Scientist: The target is an Immunity protein 35 domain-containing protein from Bacteroidota, and the binder is a nanobody of 122 residues. Both are numbered sequentially along the chains shown, so antibody numbering schemes don't apply.

Target sequence: MINIEQAKELVEGELKELEKRATRRLKIMESETIEFKFGWIFFYQSEEFVVTGNEDKMVGGNAPIIVDKFNSTVHITGTRRNEDFYLEKYCELRDNIDKFNEAIG

Starting nanobody: QVQLQESGGGLVQAGGSLRLSCAASGSGSRFSDFGWYRQAPGKEREFVATIFWSGVTVYADSVKGRFTISRDNAKNTVYLQMNSLKPEDTAVYYCAVEVLRRIGESGETEYWGQGTQVTVSS

Predicted complex (target, then binder):
């Protein structure tokens, strides 16, 4: 079982990959992190917005990222639904991840 | 602090019905799914049914078609309607709730009730 600091490291790795195609650096919005039965869902935004609050620096397309603390897996969600939907689908379909990906896809 | 109060257990003859209730109370916690579990003497606790916030339900194979889980979100209460009861359904029934919590909040992500006894006589 991983802790939240290890989970943040996994998410930061995903953000570095996303940054390769973005115009701005990305940073976890740590105060927005939600813990649930199987781990966490992380939110992120441009680093400049997170640090300064400058809304002109916000970026779109920020799919929340689920990290499972028991199996150390990382799951990028989507932007069309709220986090309640993604968390519910993850809890329902955790044992059949192909169906989870299909349901949120 | 979240507290769960189960009720509705008791003794019933095989073929009979019971309705269990579980009311969640406490602080302004963000409730997600509710579940029912059961434990017979000398056995491990086993899953019975889950109802998600959206109303989607999942059942253990042993109870499909006989048990129905439902919820009343206004009352934060979950129900288990148990029909066609069999002696094999004899157990202590526990409700559980998942709570979504922000980092930095105190508390747990899952809470359990004290259990209610269901006894099905042949």
């Amino acid at each position: 079982m991983i802790n939240i600091e290890q989970a943040k490291e996994l998410v930061e790795g995903e953000l570095k990959e996303l940054e390769k195609r973005a115009t701005r650096r990305l940073k976890i919005m740590e105060s927005e992190t939600i813990e649930f039965k199987f781990g966490w869902i992380f939110f992120y935004q441009s680093e400049e917005f997170v640090v300064t609050g400058n809304e002109d620096k916000m970026v779109g397309g920020n799919a929340p990222i689920i990290v499972d603390k028991f199996n150390s897996t990382v799951h990028i969600t989507g932007t069309r639904r709220n986090e309640d939907f993604y968390l519910e689908k993850y809890c329902e379909l955790r044992d059949n991840i192909d169906k989870f990906n299909e349901a949120i896809g | 602090q979240v507290q769960l109060q189960e009720s509705g257990g008791g003794l019933v003859q095989a073929g009979g019905s019971l309705r269990l209730s579980c009311a969640a109370s406490g602080s302004g916690s963000r409730f997600s799914d509710f579940g029912w579990y059961r434990q017979a003497p000398g056995k491990e606790r086993e899953f019975v049914a889950t109802i998600f916030w959206s109303g989607v339900t999942v059942y253990a194979d042993s109870v499909k078609g006989r048990f129905t889980i439902s919820r009343d979100n206004a009352k934060n209460t979950v129900y288990l309607q148990m029909n066609s009861l069999k002696p094999e359904d004899t157990a202590v029934y526990y409700c559980a709730v998942e709570v979504l919590r922000r980092i930095g909040e105190s508390g747990e992500t899952e809470y359990w009730g004290q259990g209610t006894q269901v006894t099905v006589s042949s």

How does this design sit on the target?

Colleague: All three of its loops take part. In CDR1, Arg30 forms salt bridges with the target's Glu83 and Asp84, and Asp33 forms one with the target's Lys37. In CDR2, Phe52 lies against Glu88, Cys91 and Glu92 on a target helix, while Ser54 hydrogen-bonds to Glu88. CDR3 does the rest: Glu98 meets Lys37, Leu100 nestles against Phe36 and Leu87, Arg101 pairs with Glu35, Arg102 reaches Ser31, Ile103 covers Ile4 and Thr33, and Thr109 rests on Glu35 and Phe36. The structures are computed, and so is every verdict on whether a mutation strengthens, weakens or leaves binding alone; nothing here is measured.

Scientist: The first step is Phe52→His + Arg101→Tyr. What is at stake?

Colleague: Phe52 covers Glu88, Cys91 and Glu92. Arg101 has a salt bridge and a backbone-to-backbone hydrogen bond with the target's Glu35. The pair is predicted to be strongly harmful, so the template stays. The model finds no reliable placement for the variant. Tyrosine can't replace arginine's charge opposite Glu35, which may contribute, but the two effects can't be separated.

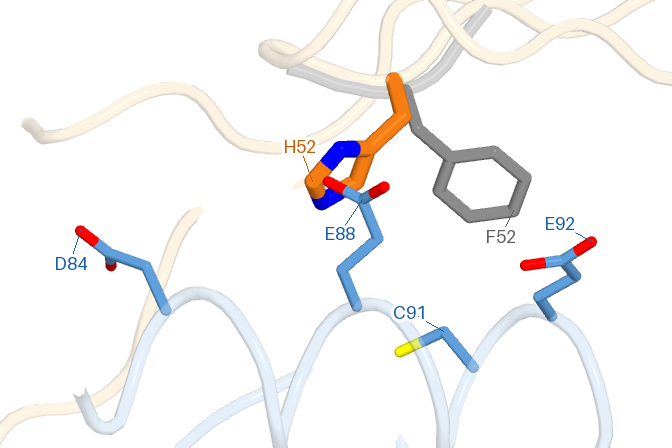
Phe52→His near the target's Asp84, Glu88, Cys91 and Glu92, with the old side chain gray, the new one orange and the target's residues blue; the variant is laid onto the earlier design's pose. The close-ups each come from a single predicted structure, whose polar contacts are dashed; some don't hold up in repeat predictions, and the text doesn't count them.

Scientist: Next, Asp33→Pro in CDR1, which removes the partner of Lys37?

Colleague: Yes, Asp33's contact is that salt bridge. This mutation is predicted to be harmful, and the template is unchanged. Pro33 touches nothing on the target. Glu98 takes up a salt bridge with Lys37, and Trp53 gains a backbone hydrogen bond to Glu88, but Leu100 moves off Phe36 and onto Ile34. That lost contact between two hydrophobic side chains is a plausible part of the cost.

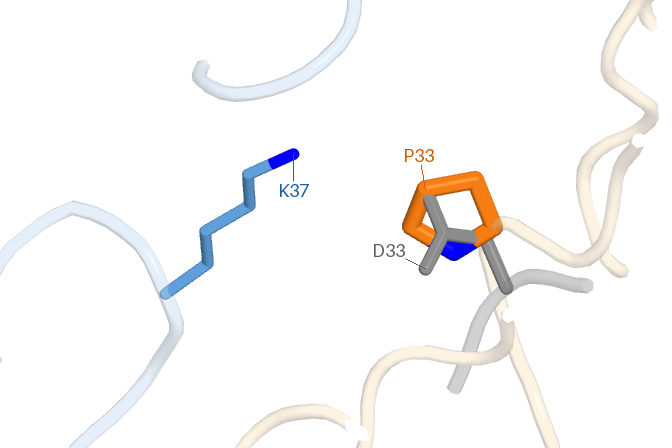
Asp33→Pro, shown with the target's Lys37.

Scientist: What about Asp33→Arg + Glu98→Asp, with both positions facing Lys37?

Colleague: In the template, Asp33 makes a salt bridge to Lys37, while Glu98 lies against it and hydrogen-bonds to its backbone. Together the mutations are predicted to be harmless, neither gain nor loss, and they aren't carried forward. Asp98 still rests on Lys37, but Arg33 puts a like charge close to it. The contacts don't explain why that is tolerated; perhaps the acid kept at 98 helps.

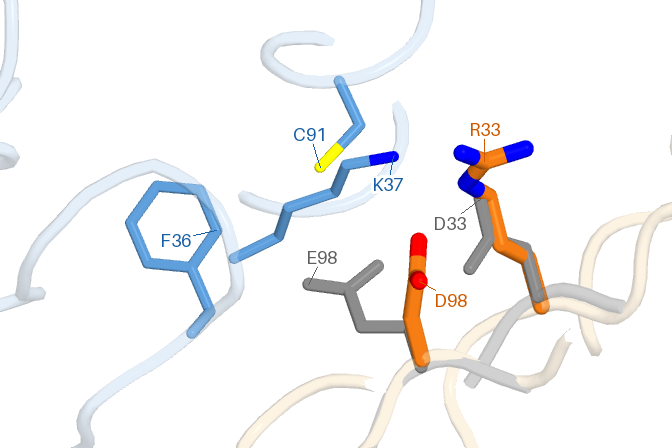
Asp33→Arg and Glu98→Asp, shown with the target's Phe36, Lys37 and Cys91.

Scientist: The next step is Ser54→Asn + Leu100→Asn.

Colleague: Ser54 hydrogen-bonds to Glu88 through both its backbone and its side chain, and Leu100 sits against Phe36 and Leu87. The prediction is strongly harmful, and the template holds. No dependable pose emerges. Polar asparagine probably suits the hydrophobic spot at 100 poorly, though the change at 54 may share the blame.

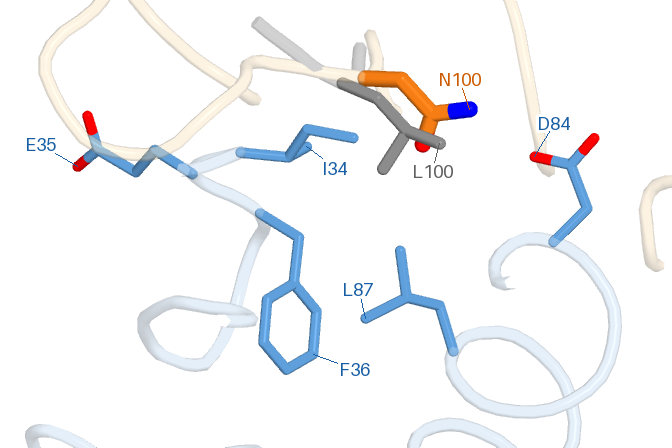
Leu100→Asn near the target's Ile34, Glu35, Phe36, Asp84 and Leu87, with the variant laid onto the earlier design's pose.

Scientist: Then a greasy replacement at 100: Val56→Tyr + Leu100→Ile?

Colleague: Val56 only grazes Glu88 and Glu92, whereas Leu100 has its contacts with Phe36 and Leu87. This pair too is predicted to be strongly harmful, leaving the template as it is. The modelled placement is unreliable, so the contacts can't say which mutation matters more. Isoleucine is as hydrophobic as leucine but differently shaped, and tyrosine is much bulkier than valine.

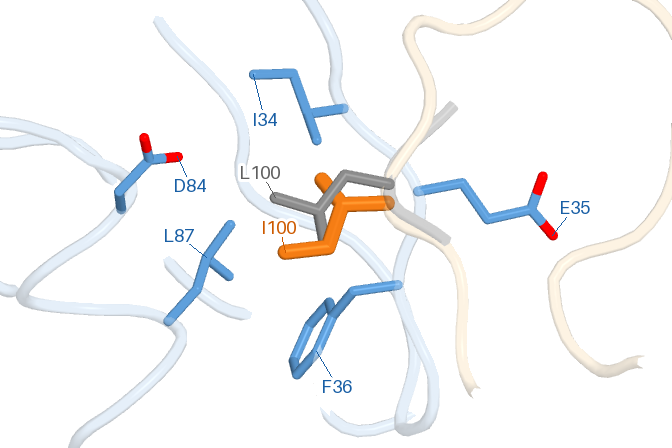
Leu100→Ile, shown with the target's Ile34, Glu35, Phe36, Asp84 and Leu87.

Scientist: Phe52→Asn comes alone. Does that isolate the position?

Colleague: It does. Phe52 covers Glu88, Cys91 and Glu92, and its replacement by asparagine is predicted to be strongly harmful by itself. The template keeps phenylalanine. The variant has no trustworthy pose; the likely reason is that a small polar side chain can't replace a large aromatic one.

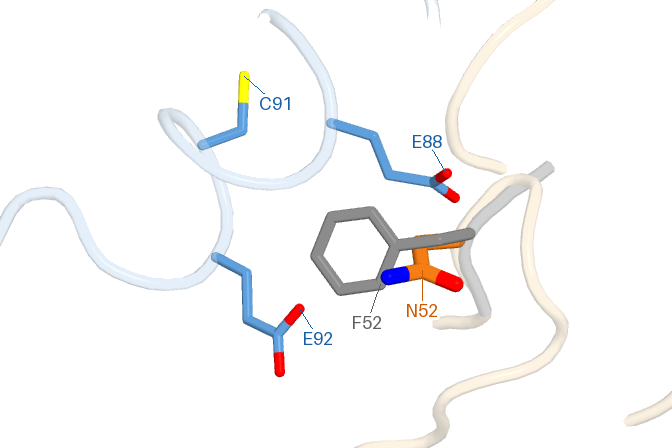
Phe52→Asn, shown with the target's Glu88, Cys91 and Glu92.

Scientist: And Phe52→Ile + Ile103→Pro?

Colleague: Besides Phe52's helix contacts, this touches Ile103, which lies against Ile4 and Thr33 and shares a backbone-to-backbone hydrogen bond with Thr33. Strongly harmful is the prediction, and neither mutation is kept. The pose is again unresolved. Proline has no backbone N–H to offer a hydrogen bond, which may hurt at 103, but the loss of the aromatic ring at 52 is mixed in.

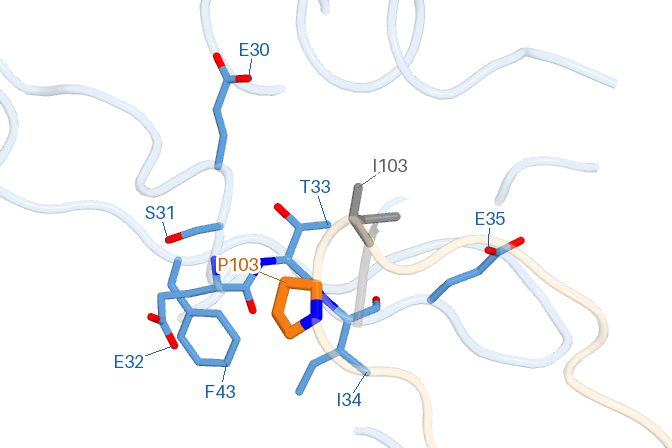
Ile103→Pro near the target's Glu30, Ser31, Glu32, Thr33, Ile34, Glu35 and Phe43, with the variant laid onto the earlier design's pose.

Scientist: Now Arg101→Lys + Ile103→Ala, both in CDR3.

Colleague: Arg101 holds Glu35 by charge and backbone, and Ile103 covers Ile4 and Thr33. The pair is predicted to be helpful, so Lys101 and Ala103 enter the template. Lys101 keeps all of arginine's contacts with Glu35, as its positive charge would suggest. Ala103 keeps the backbone hydrogen bond to Thr33 but gives up Ile4. The contacts show what is preserved, not where the gain comes from or which mutation brings it.

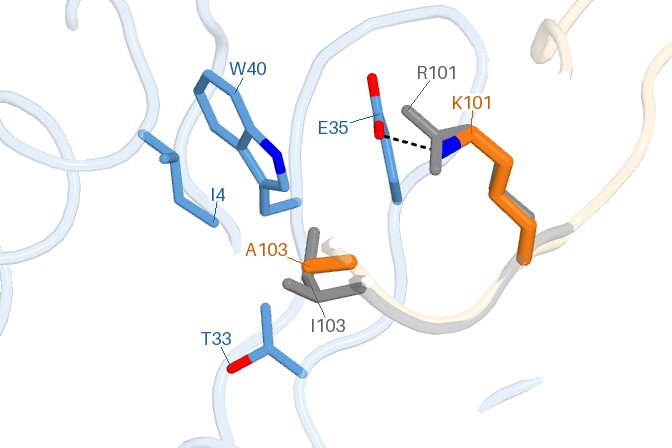
Arg101→Lys and Ile103→Ala, shown with the target's Ile4, Thr33, Glu35 and Trp40.

Scientist: On that new template, Ser54→Gly + Thr109→Pro?

Colleague: Ser54 hydrogen-bonds to Glu88, and Thr109 rests on Glu35 and Phe36. The two together are predicted to be strongly harmful, and the template stands. The model can't place the variant with confidence. Glycine has no side chain with which to bond Glu88, a likely contributor, but the proline can't be cleared.

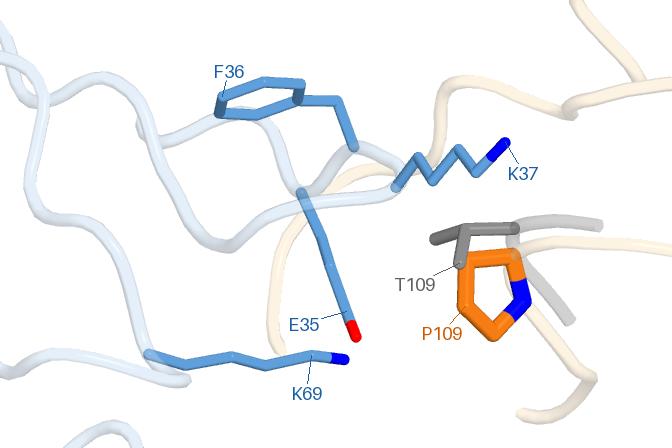
Thr109→Pro, shown with the target's Glu35, Phe36, Lys37 and Lys69.

Scientist: Ser32→Gly looks remote. Does Ser32 touch the target at all?

Colleague: It has no lasting contact there. Even so, the mutation is predicted to be strongly harmful, and serine stays. The pose becomes unreliable, and the contacts don't explain why. Glycine is more flexible, so a looser CDR1 is one possibility.

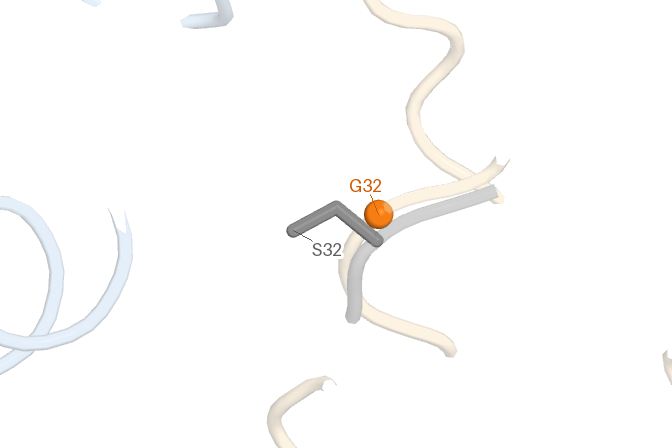
Ser32→Gly in CDR1, with no target residue close enough to be drawn.

Scientist: Next is Trp53→Lys in CDR2.

Colleague: Trp53 merely brushes Glu88. Replacing it is predicted to be helpful, and Lys53 joins Lys101 and Ala103 in the template. Lys53 has the same light contact with Glu88, so contact alone doesn't account for the gain. A positive charge near acidic Glu88 is a reasonable inference.

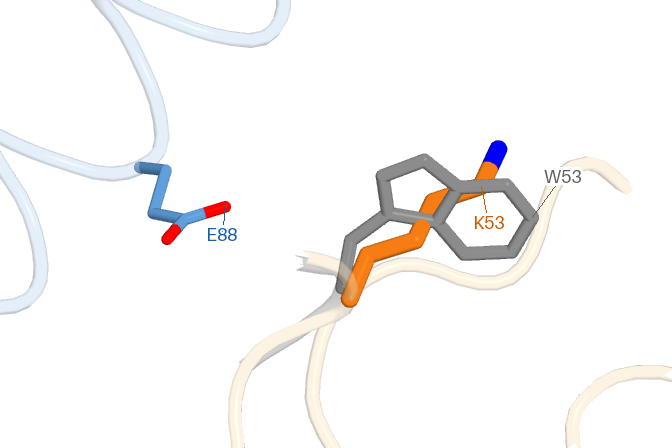
Trp53→Lys, shown with the target's Glu88.

Scientist: Back to 100, with Leu100→Gln alone?

Colleague: Leu100 sits against Phe36 and Leu87. Glutamine here is predicted to be strongly harmful, and the template retains leucine. Gln100 still meets Leu87 but loses Phe36, while Arg102 gains a hydrogen bond to the backbone of Ser31. Presumably a polar side chain is a poor match for this hydrophobic pair.

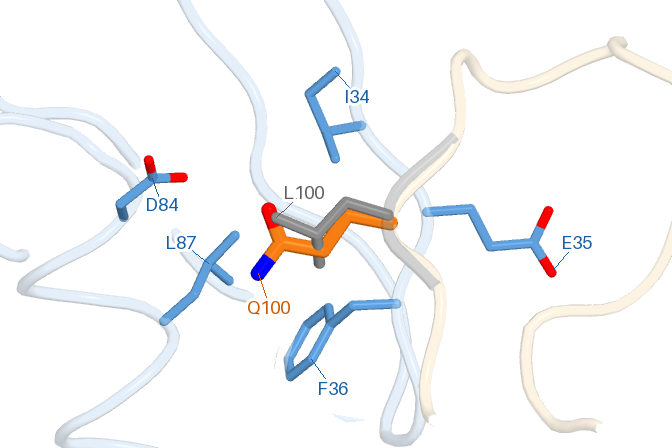
Leu100→Gln, shown with the target's Ile34, Glu35, Phe36, Asp84 and Leu87.

Scientist: How about Ser54→Glu, given that Ser54 hydrogen-bonds to Glu88?

Colleague: That is predicted to be strongly harmful, so serine remains. Glu54 has a backbone hydrogen bond to Glu88, but its negative charge sits close to another one, and repulsion is the probable cost. A new salt bridge from Lys53 to Asp84 and a hydrogen bond from Arg102 to Ser31's backbone don't make up for it.

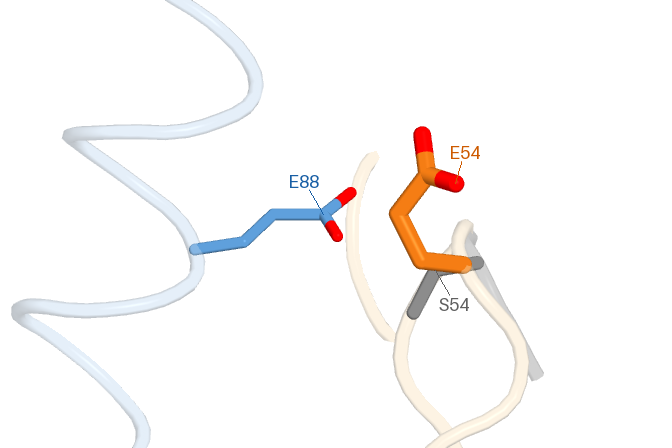
Ser54→Glu, shown with the target's Glu88.

Scientist: Phe52→Leu keeps the position hydrophobic. What does phenylalanine cover that leucine might not?

Colleague: Phe52 spans Glu88, Cys91 and Glu92. The swap is predicted to be strongly harmful, and the template doesn't change. Leu52 reaches only Glu88, which fits its smaller size and missing ring. Lys53 gains a salt bridge with Asp84 and Arg102 bonds to Ser31, yet Asp33 now lies near like-charged Glu88.

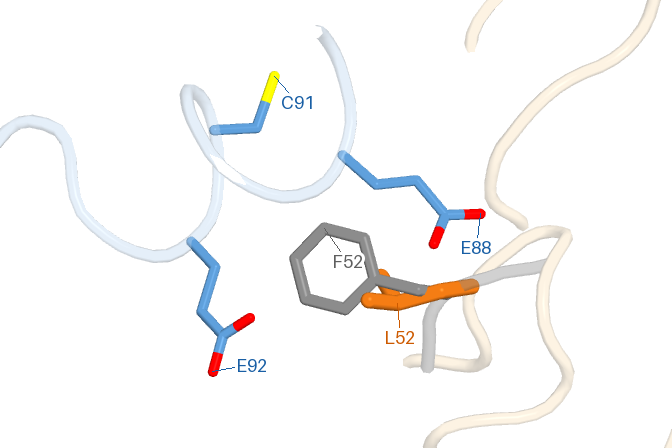
Phe52→Leu, shown with the target's Glu88, Cys91 and Glu92.

Scientist: Then Leu100→Val, a slightly shorter side chain against Phe36 and Leu87?

Colleague: Small as it looks, it is predicted to be strongly harmful; leucine stays. Val100 makes only glancing contact with Ile34, Glu35, Phe36 and Leu87, probably because it is too short. Phe52 also loses Glu88, although Val56 settles on Glu92 and Arg102 bonds to Ser31's backbone.

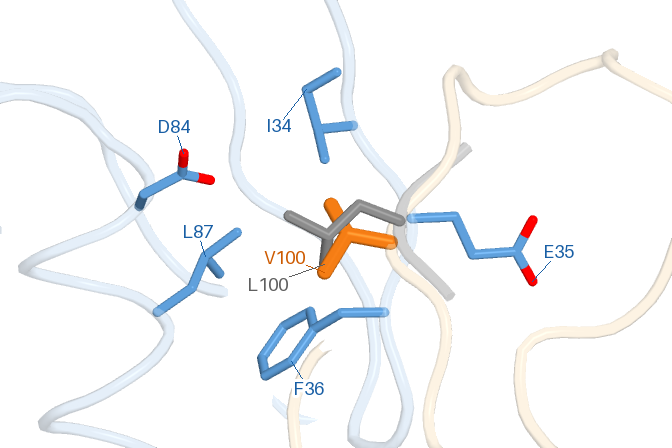
Leu100→Val, shown with the target's Ile34, Glu35, Phe36, Asp84 and Leu87.

Scientist: And a larger one, in Leu100→Phe + Thr109→Asn?

Colleague: Leu100 has Phe36 and Leu87; Thr109 has Glu35 and Phe36. The pair is predicted to be harmful, and the template is kept. Phe100 touches more, adding Asp84 and Glu88, and Asn109 gains a hydrogen bond to Glu35's backbone. But Phe52 loses Glu88 and Ser54 loses its hydrogen bond there. Phe100's bulk may disturb CDR2, though the pair leaves that open.

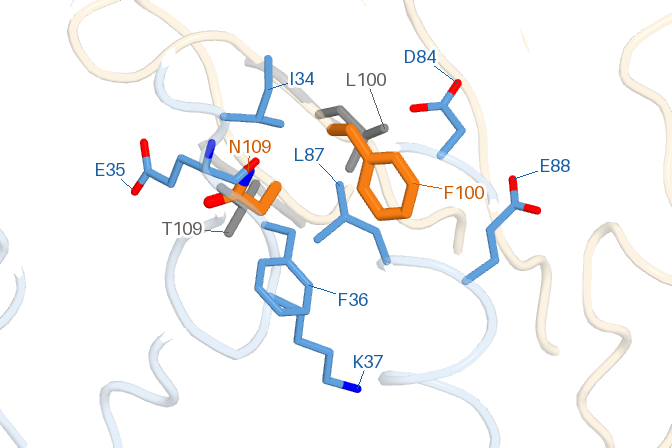
Leu100→Phe and Thr109→Asn, shown with the target's Ile34, Glu35, Phe36, Lys37, Asp84, Leu87 and Glu88.

Scientist: What of Arg30→Ser, at the salt bridges to Glu83 and Asp84?

Colleague: Removing that arginine is predicted to be harmful, so it stays in the template. Ser30 has no lasting target contact, and an extra hydrogen bond from Glu98 to Lys37's backbone doesn't compensate. The lost positive charge opposite two acids is the likely reason.

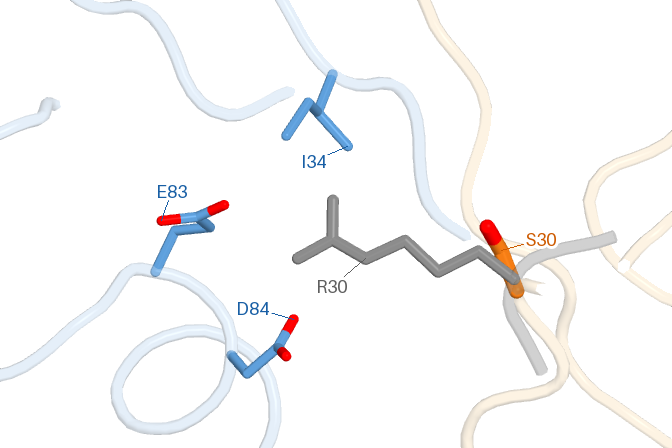
Arg30→Ser, shown with the target's Ile34, Glu83 and Asp84.

Scientist: Now Phe52→Tyr + Glu98→Pro.

Colleague: Phe52 has its three helix contacts, and Glu98 now both touches Lys37 and forms a salt bridge with it. The prediction is strongly harmful, and the template is unchanged. No firm pose results. Proline can't supply glutamate's charge, a likely factor, but the pair doesn't show whether tyrosine alone would be tolerated.

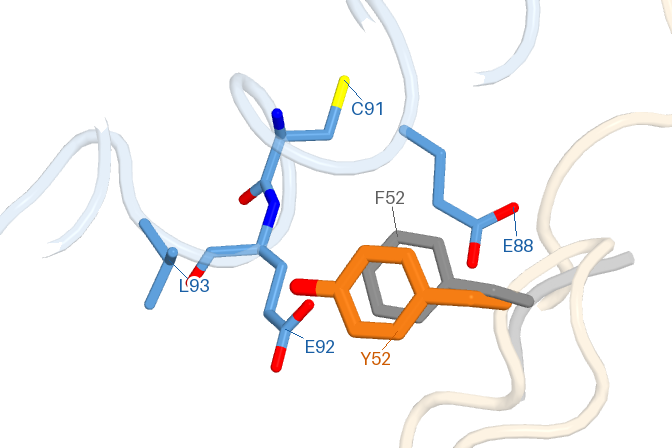
Phe52→Tyr near the target's Glu88, Cys91, Glu92 and Leu93, with the variant laid onto the earlier design's pose.

Scientist: So which design comes out best?

Colleague: The one carrying Trp53→Lys, Arg101→Lys and Ile103→Ala, predicted to be a large improvement on the start.

Final nanobody: QVQLQESGGGLVQAGGSLRLSCAASGSGSRFSDFGWYRQAPGKEREFVATIFKSGVTVYADSVKGRFTISRDNAKNTVYLQMNSLKPEDTAVYYCAVEVLKRAGESGETEYWGQGTQVTVSS

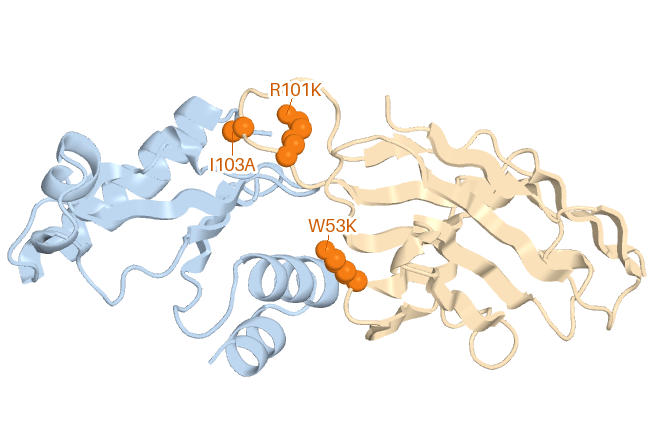
The whole final complex, with the target pale blue, the nanobody pale orange and the side chains that differ from the start as orange spheres.

Scientist: What does this target want from a binder?

Colleague: The predictions favor a hydrophobic core framed by matched charges. Position 52 wants phenylalanine against Glu88, Cys91 and Glu92: asparagine and leucine each fail alone, and histidine, isoleucine and tyrosine fail in pairs. Position 100 wants leucine against Phe36 and Leu87, since glutamine and valine fail alone, and asparagine, isoleucine and phenylalanine fail in company.

Around that core, positive side chains suit the target's acids: arginine at 30 for Glu83 and Asp84, lysine at 53 near Glu88, and lysine at 101 for Glu35. An acid at 98 suits Lys37. Serine at 54 serves Glu88 best among those tried, and a negative charge there is worth avoiding. Alanine at 103 is acceptable alongside Lys101, while threonine at 109 is the safer choice, though its alternatives are tried only in pairs.

Proline is best kept out of these loops: it is harmful alone at 33, and every pair containing it at 98, 103 or 109 fares badly. Ser32 is worth keeping too, even though its contacts don't say why.